A nanobody against an aldehyde-activating protein

A proline in a surface loop is the landmark of this site on the target, an aldehyde-activating protein. Its rigid ring offers a nonpolar surface for a binder to rest against. Elsewhere the site includes a short helix and a neighbouring strand. The structures and binding outcomes described here come from a predictive model, not from experiment.

Target sequence: MKTYQGSCHCGSIRFSFTSPLIDQGLRCNCSLCKRKGAIMSSFTLAPEELTIEVTGDALSTYSFGKDIAEHNFCNQCGIYTFHSTLRKPGHYRVNLGCVDDINSAQLPFEVFDGASL

Starting nanobody: QVQLQESGGGLVQAGGSLKLSCTASGLTSNLVYLGWFRQIARKKREFVASIRGSNGRLNYLDSVKGRFIISRDDAKNTLYLQMNSLKPEDTAVYYCAALLWVRDGDKYILMIYWGQGTQVTVSS

Computed backbone of the complex, before any changes:
């Protein structure tokens, strides 16, 4: 188990979590995920596994369609940070591009077929 | 300070019903979800049902849809779980949970709070 630290670019949203070593990520091909371009954690974090701190009102949320997920981004710098799912309240996937110790540009990934949902 | 206390657990035969209650204190307008989780021994807690704080939307674990009904009485600060058509696989410790943003100075921290749990045992 390793403790990871992450943030948006401006630092207004910070998070930390504990997980097994991250050696791959997850992309989704649905309309939102195609546009955000982020490599996400391949696992969800339970509420007790993740700490999130937000300075002021910097965290904004977007949802669409069936409202399957709540997408969180920093409204100061625009960076997509993490999302939660409707089916597991309080459980999050994190944007690995926000994680300090991960070179997401060179990280292997799997593709989830979200477009067929 | 957020405090949650469950009650209403017990032993029931398969096909029977139970209604769980959770009294809550210290909840704020920054509530994200209020809900029920369950834990079978040596497994991680499993989501069962929730009420979204912002709009009251209900969500259920697929295996309990149509059998369990979550509800909330804001006047009594009480969350309920009506469990019908109980099966032996529903046997677990059931926890009330609150997920909310807690202010700490100029920051907000996402916190989850748990009750002590109530045992539900469904015999065949």
């Amino acid at each position: 188990m390793k403790t990871y630290q992450g943030s948006c670019h401006c630092g207004s949203i910070r998070f930390s979590f504990t997980s097994p070593l991250i050696d791959q990520g997850l992309r989704c091909n649905c309309s939102l995920c195609k546009r955000k371009g982020a490599i996400m954690s391949s696992f969800t974090l339970a509420p007790e596994e993740l700490t999130i701190e937000v300075t002021g009102d910097a965290l904004s949320t977007y949802s669409f369609g069936k409202d399957i997920a709540e997408h969180n981004f920093c409204n100061q710098c625009g960076i997509y940070t993490f999302h939660s799912t409707l089916r597991k309240p309080g459980h999050y996937r994190v944007n690995l591009g926000c994680v300090d110790d991960i070179n997401s540009a060179q990280l292997p990934f799997e593709v989830f077929d979200g477009a067929s949902l | 300070q957020v405090q949650l206390q469950e009650s209403g657990g017990g032993l029931v035969q398969a096909g029977g019903s139970l209604k769980l209650s959770c009294t809550a204190s210290g909840l704020t307008s920054n509530l994200v979800y209020l809900g029920w989780f369950r834990q079978i021994a040596r497994k991680k807690r499993e989501f069962v049902a929730s009420i979204r704080g912002s709009n009251g939307r209900l969500n259920y674990l697929d295996s309990v849809k149509g059998r369990f009904i979550i509800s909330r009485d804001d006047a009594k600060n009480t969350l309920y779980l009506q469990m019908n058509s109980l099966k032996p696989e529903d046997t677990a410790v059931y926890y009330c949970a609150a997920l909310l943003w807690v202010r700490d100075g100029d920051k907000y921290i996402l916190m989850i709070y748990w009750g002590q749990g109530t045992q539900v045992t469904v015999s065949s």

Numbering runs sequentially along each chain, not by an antibody scheme. The nanobody's binding loops are CDR1, CDR2 and CDR3.

At the start, binder Y33, F47 and S50 surround that proline, target P89. CDR3 pairs its backbone with target I52, V54 and G56, while binder W101 covers target I52, V54 and L59. Binder I112 meets target P47 in the helix, and binder K44, R52, R57 and K107 form salt bridges with target E49, E70, D67 and E53, respectively. Each round makes replacements in the binder and is compared with the template, the best design so far.

Round 1 makes Y33F in CDR1 and I112V in CDR3, and the variant outperforms the starting design in silico. Without its hydroxyl, the ring at 33 still rests on target P89 and also reaches G90, while the smaller valine stays on target P47. A wholly nonpolar ring may suit the proline loop, though neither replacement is tested alone. Both enter the template.

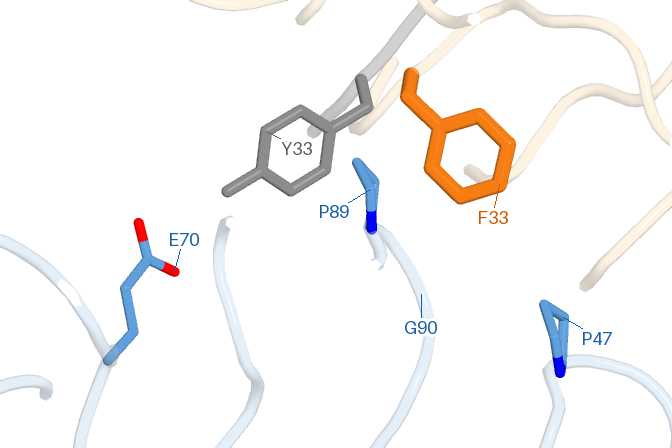
Y33F near target P47, E70, P89 and G90, with the old side chain in gray, the new one in orange and target residues in blue. The close-ups each come from a single predicted structure, whose polar contacts are dashed; the text counts only contacts that most of the models share.

Round 2 combines S29D in CDR1 with V112I, and predicted binding is about the same. Position 29 has no lasting contact with the target as serine or aspartate. Isoleucine meets target P47 as valine does, suggesting that either fits, although binder F33 loses G90. The template stays.

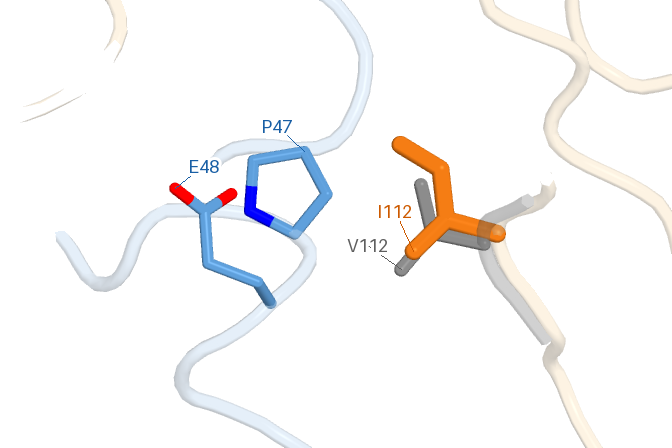
V112I beside target P47 and E48.

In round 3, F33M, R52V in CDR2 and D106T in CDR3 together match the template in silico and are not kept. Methionine holds target P89 but not G90. Valine rests on target L86, which the arginine only grazes in this template. Position 106 still bonds to target G56 through the backbone, which may explain why threonine can stand in for aspartate.

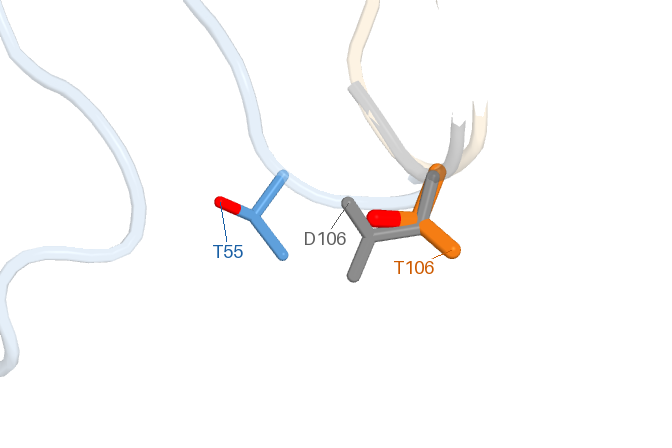
D106T beside target T55.

Round 4 tries S29D, N55D in CDR2 and V112I, with no real change in predicted binding. Neither 29 nor 55 engages the target before or after, and 112 remains on target P47. Comparison with round 2 suggests that N55D adds little. The template is unchanged.

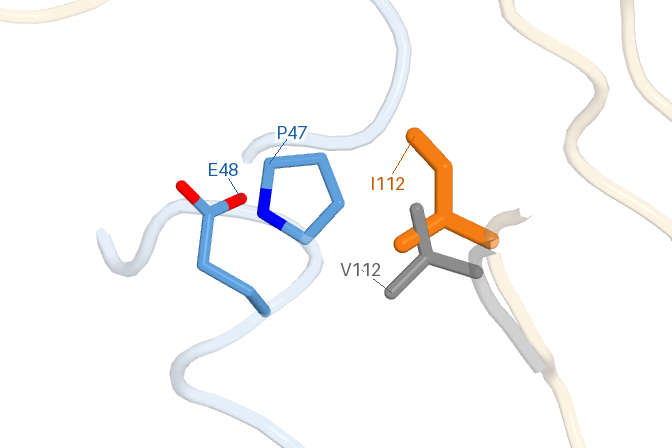
V112I next to target P47 and E48.

Round 5 brings S50N in CDR2 with L99Y and Y108F in CDR3, and the result is predicted to bind worse. Where leucine only brushes target G90, tyrosine bonds to its backbone and lies against P47. Position 108 keeps its backbone bond to target V54. However, asparagine lacks the serine's faint touch on target P89, and framework F37 leaves target H91. New contacts evidently need not bring a net gain, and the set is dropped.

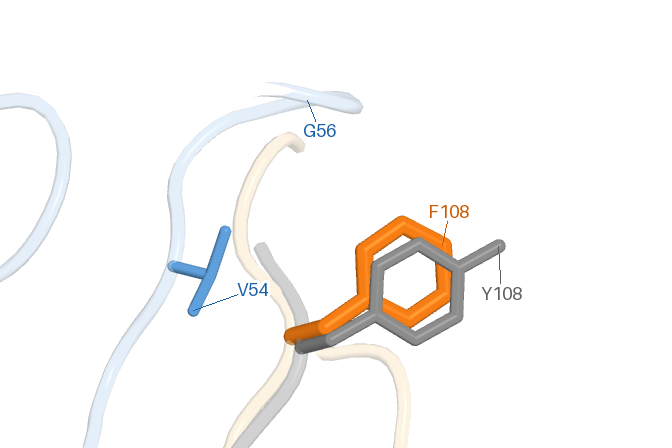
Y108F near target V54 and G56.

With W101F, Y108Q and L110I, all in CDR3, round 6 underperforms in silico. Phenylalanine retains target L59 but loses the tryptophan's reach to I52 and V54. Isoleucine at 110 stays on target I52 but gives up Y92. Glutamine adds hydrogen bonds to target G56 and D57, which plausibly fail to repay the lost nonpolar cover. None is kept.

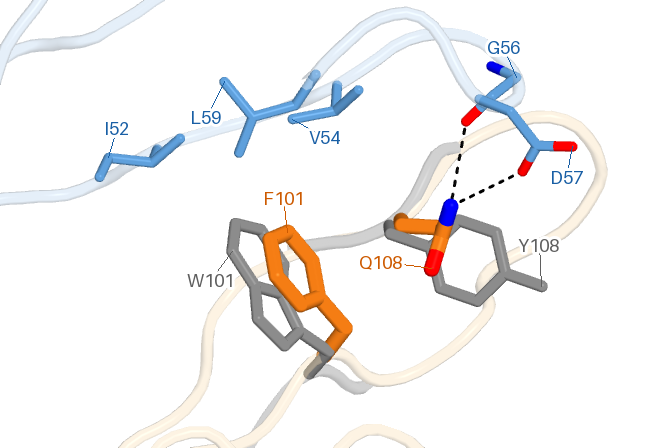
Y108Q and W101F among target I52, V54, G56, D57 and L59.

Round 7 makes L100Q, Y108W and L110N in CDR3, and this design is predicted to bind better. Position 100 stays off the target, and 108 keeps its backbone bond to target V54. Asparagine at 110 gives up target Y92, but retains its hold on I52 and adds a hydrogen bond to that residue's backbone. An amide suits the polar groups along a strand edge, so it may contribute. Framework D62 also gains a salt bridge with target R87. All three replacements join the template.

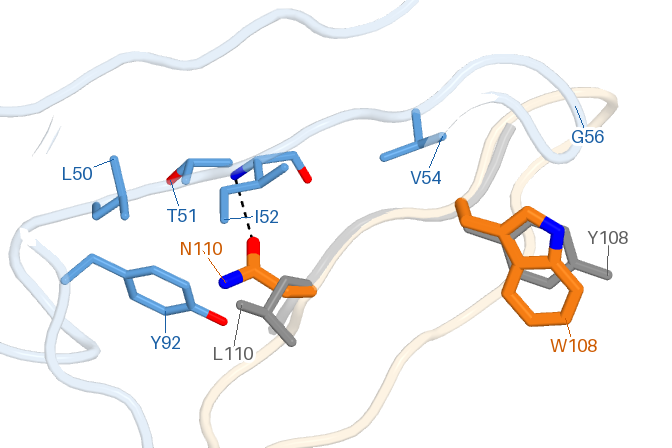
L110N and Y108W near target L50, T51, I52, V54, G56 and Y92.

In round 8, N55D, L99F and V112I outperform the template in silico and are carried forward. Phenylalanine rests on both target P47 and G90, spanning helix and loop where leucine hardly reaches G90. Position 55 remains out of contact, and 112 covers target P47 and E48 as before. Binder N110 gains a bond to the backbone of target L50, and binder R57 settles on target L86. Since the other two replacements make no difference in round 4, L99F is the likeliest contributor.

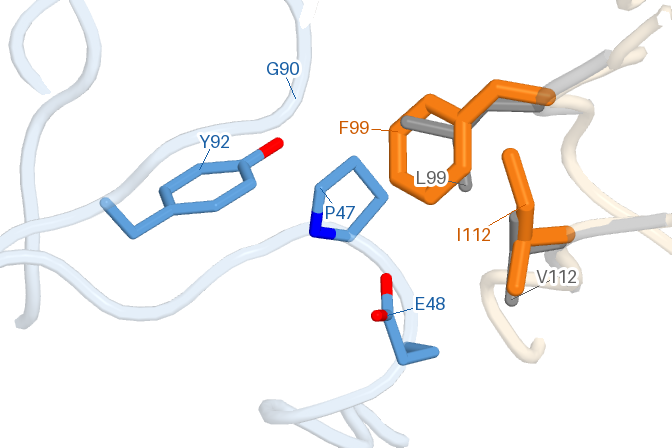
V112I and L99F near target P47, E48, G90 and Y92.

Round 9 introduces F33V, F99V and I112Y, and the variant is predicted to bind far worse. The valines lose what the rings held, target P89 for position 33 and target P47 and G90 for 99, probably because they are too short. Tyrosine covers target P47 and E48 much as isoleucine does. The template stands.

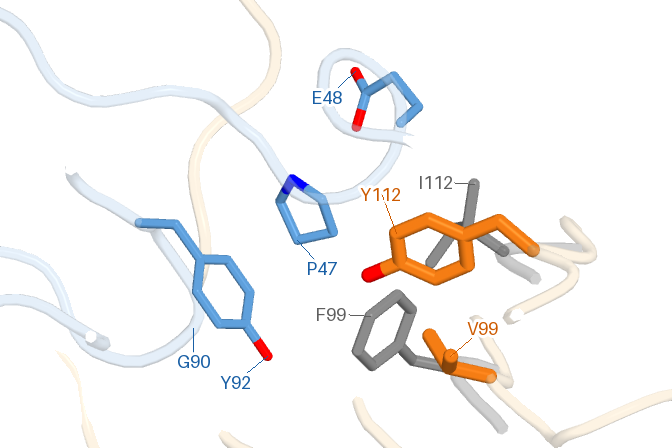
I112Y and F99V near target P47, E48, G90 and Y92.

Round 10 combines R57W in CDR2 with F99I and I112A, and it underperforms in silico. Tryptophan loses the arginine's contact with target L86. Isoleucine at 99 keeps target P47 but not G90, alanine keeps E48 but not P47, and binder F33 moves from target P89 to P47. Thinner packing around the prolines may be the cost, and the variant is set aside.

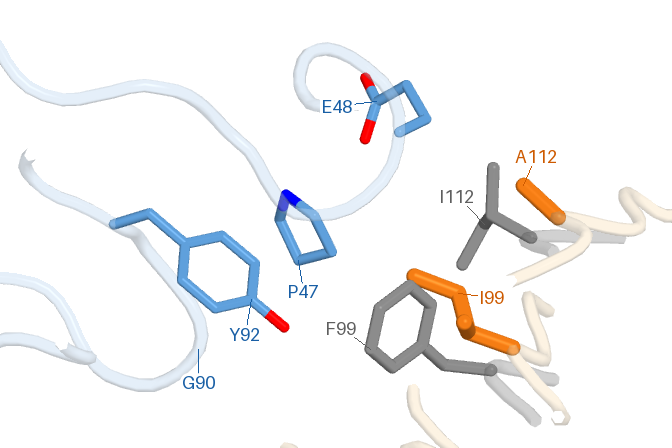
F99I and I112A near target P47, E48, G90 and Y92.

After S50K and W108S in round 11, predicted binding is far worse. Lysine presses on target P89, which serine only skims, and 108 keeps its backbone bond to target V54. But the pose shifts, and binder F33, F37 and R52 come off target P89, H91 and L86. A long, charged chain may crowd the loop, though the loss of the tryptophan could also matter. Neither replacement is kept.

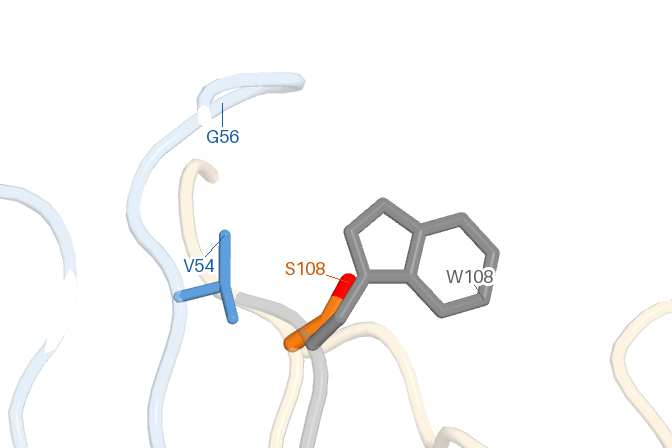
W108S beside target V54 and G56.

Round 12 tries S50M with K107P and W108L in CDR3, and it underperforms by a wide margin in silico. Methionine also reaches target P89, while leucine preserves the backbone bond to target V54. Proline touches target E53 and V54 but cannot supply the lysine's salt bridge to E53. Framework F37 loses target P47 and H91, and K44 loses target E49. Every larger residue tried at 50 accompanies a decline, hinting at limited room. The template remains.

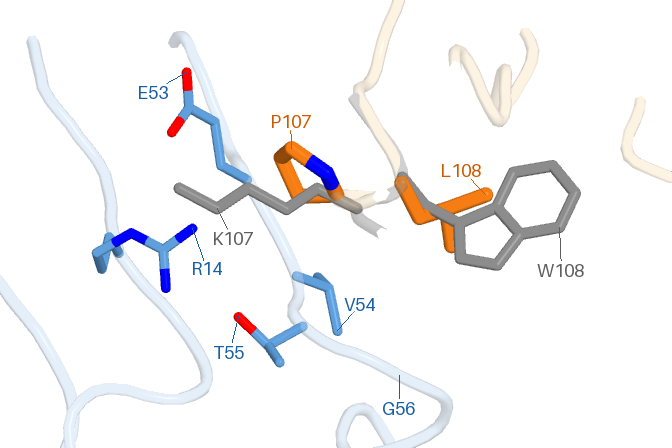
W108L and K107P near target R14, E53, V54, T55 and G56.

In round 13, R52Y and the CDR3 replacement I109L are predicted to bind worse and are discarded. Tyrosine lies on target L86 and P89 without the arginine's salt bridge to E70. Leucine meets target E53, which isoleucine scarcely touches, and binder F99 loses target G90. Lost charge is an incomplete explanation, since valine at 52 is tolerated on the template of round 3.

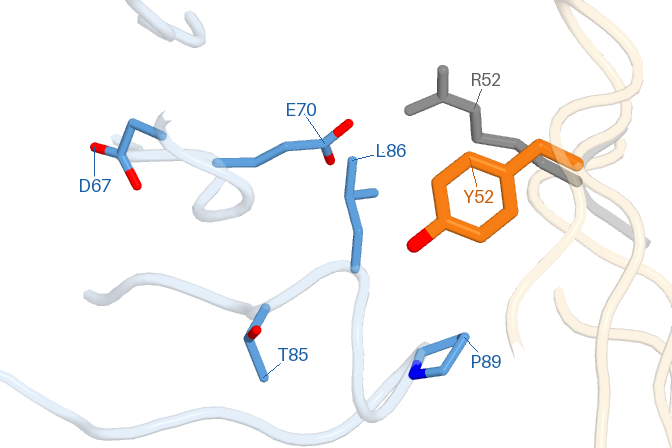
R52Y among target D67, E70, T85, L86 and P89.

Round 14 makes D106N and W108Y, which perform on a par with the template in silico and do not displace it. Both positions keep their backbone bonds, to target G56 and V54 respectively. This suggests that 106 needs no charge and that either ring serves at 108.

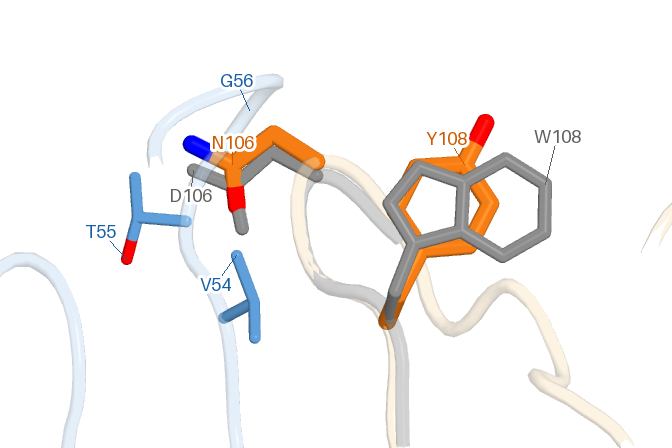
W108Y and D106N near target V54, T55 and G56.

Round 15 joins F33H, R57K and D106H, and the design is predicted to bind far worse. The more polar histidine at 33 leaves target P89 and only grazes G90. Lysine exchanges contact with target L86 for a salt bridge to D67. Histidine at 106 loses the backbone bond to target G56, so even backbone pairing may depend on the side chain. The causes cannot be separated, and none of the three is retained.

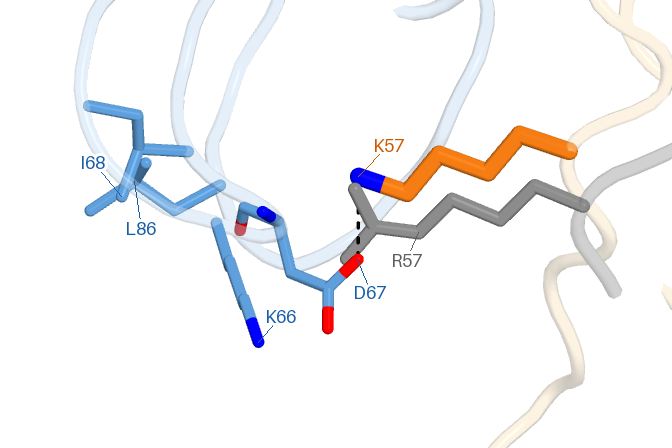
R57K near target K66, D67, I68 and L86.

F99I and I112R, in round 16, greatly underperform in silico and are not adopted. Arginine forms hydrogen bonds with target T51 and the backbone of E48, but abandons P47. As in round 10, isoleucine at 99 misses target G90 and binder F33 moves from target P89 to P47. Polar bonds seem a poor substitute for this nonpolar packing.

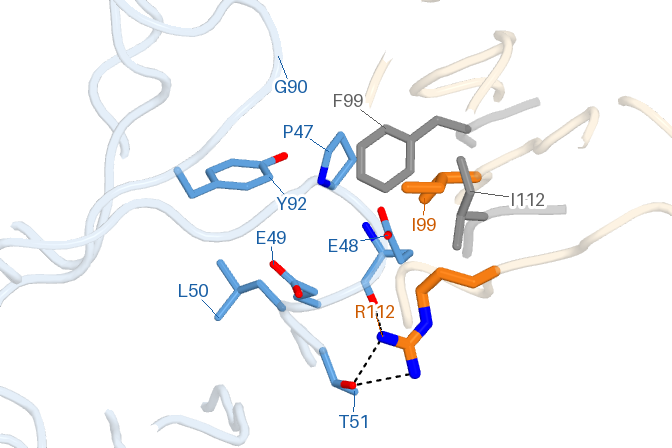
I112R and F99I near target P47, E48, E49, L50, T51, G90 and Y92.

Round 17 applies F33I, F99L and I112Y, and predicted binding is much worse. Isoleucine still meets target P89, but leucine at 99 loses both P47 and G90, and tyrosine keeps P47 without E48. Binder F37, R52 and N59 also lose contacts with the target loop. The result fits a preference for phenylalanine at 99, and the template holds.

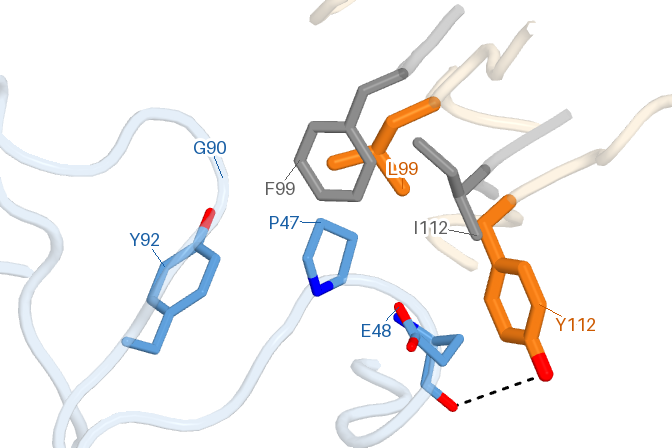
I112Y and F99L near target P47, E48, G90 and Y92.

Round 18 pairs R57K with N110E, and the variant is predicted to bind far worse, so it is not kept. No reliable pose emerges, leaving the new contacts unknown. In the template, binder R57 rests on target L86 and N110 bonds to the backbone of target L50 and I52. Glutamate's side chain cannot donate hydrogen bonds and brings negative charge to an acidic region, a plausible penalty, but R57K also appears in the large decline of round 15.

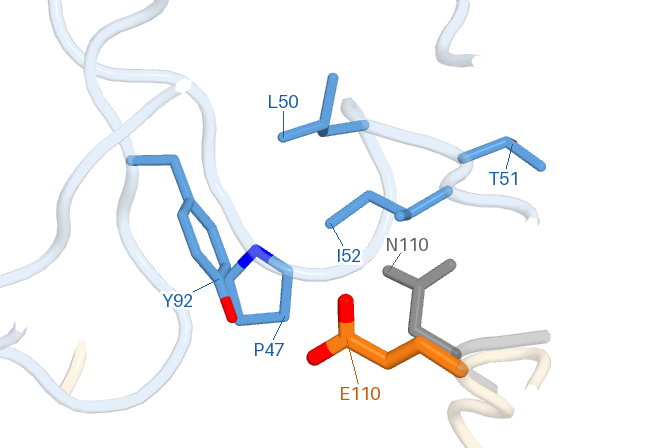
N110E, laid onto the template's pose, near target P47, L50, T51, I52 and Y92.

The best design overall is the template from round 8, carrying Y33F, N55D, L99F, L100Q, Y108W and L110N. It is predicted to bind far better than the start, with moderate confidence in the modelled interface.

Final nanobody: QVQLQESGGGLVQAGGSLKLSCTASGLTSNLVFLGWFRQIARKKREFVASIRGSDGRLNYLDSVKGRFIISRDDAKNTLYLQMNSLKPEDTAVYYCAAFQWVRDGDKWINMIYWGQGTQVTVSS

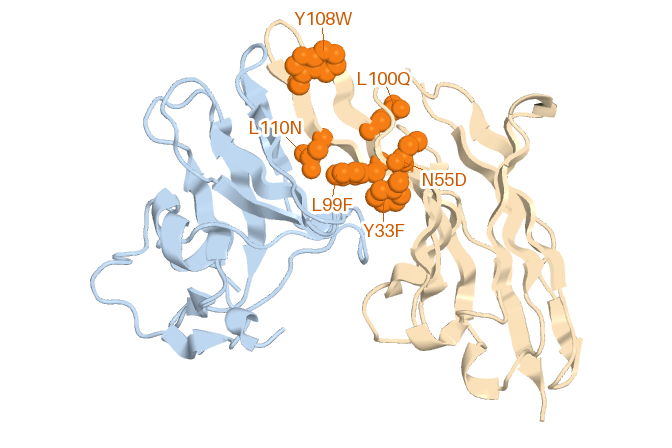
The final complex, with the target in pale blue, the binder in pale orange and side chains that differ from the start as orange spheres.

Because replacements come in groups, the lessons for single positions are inferences. The predictions favor nonpolar cover for the target's prolines: phenylalanine or perhaps methionine at binder 33 against P89, phenylalanine at 99 across P47 and G90, and isoleucine or valine at 112 against P47. Along the target strand, they favor backbone pairing through binder 106, 108 and 110, with tryptophan or tyrosine at 108, asparagine at 110 and W101 over target I52, V54 and L59. They also favor keeping binder R57 by target L86, while binder K44, R52, D62 and K107 supply charges opposite target E49, E70, R87 and E53.

The predictions weigh against enlarging binder S50, shrinking the rings at 99, 101 or 108, and placing valine or histidine at 33, histidine at 106, proline at 107, glutamate at 110, or alanine, tyrosine or arginine at 112. Above all, they favor keeping the packing around target P47 and P89 together with the strand pairing, over trading either for extra polar contacts.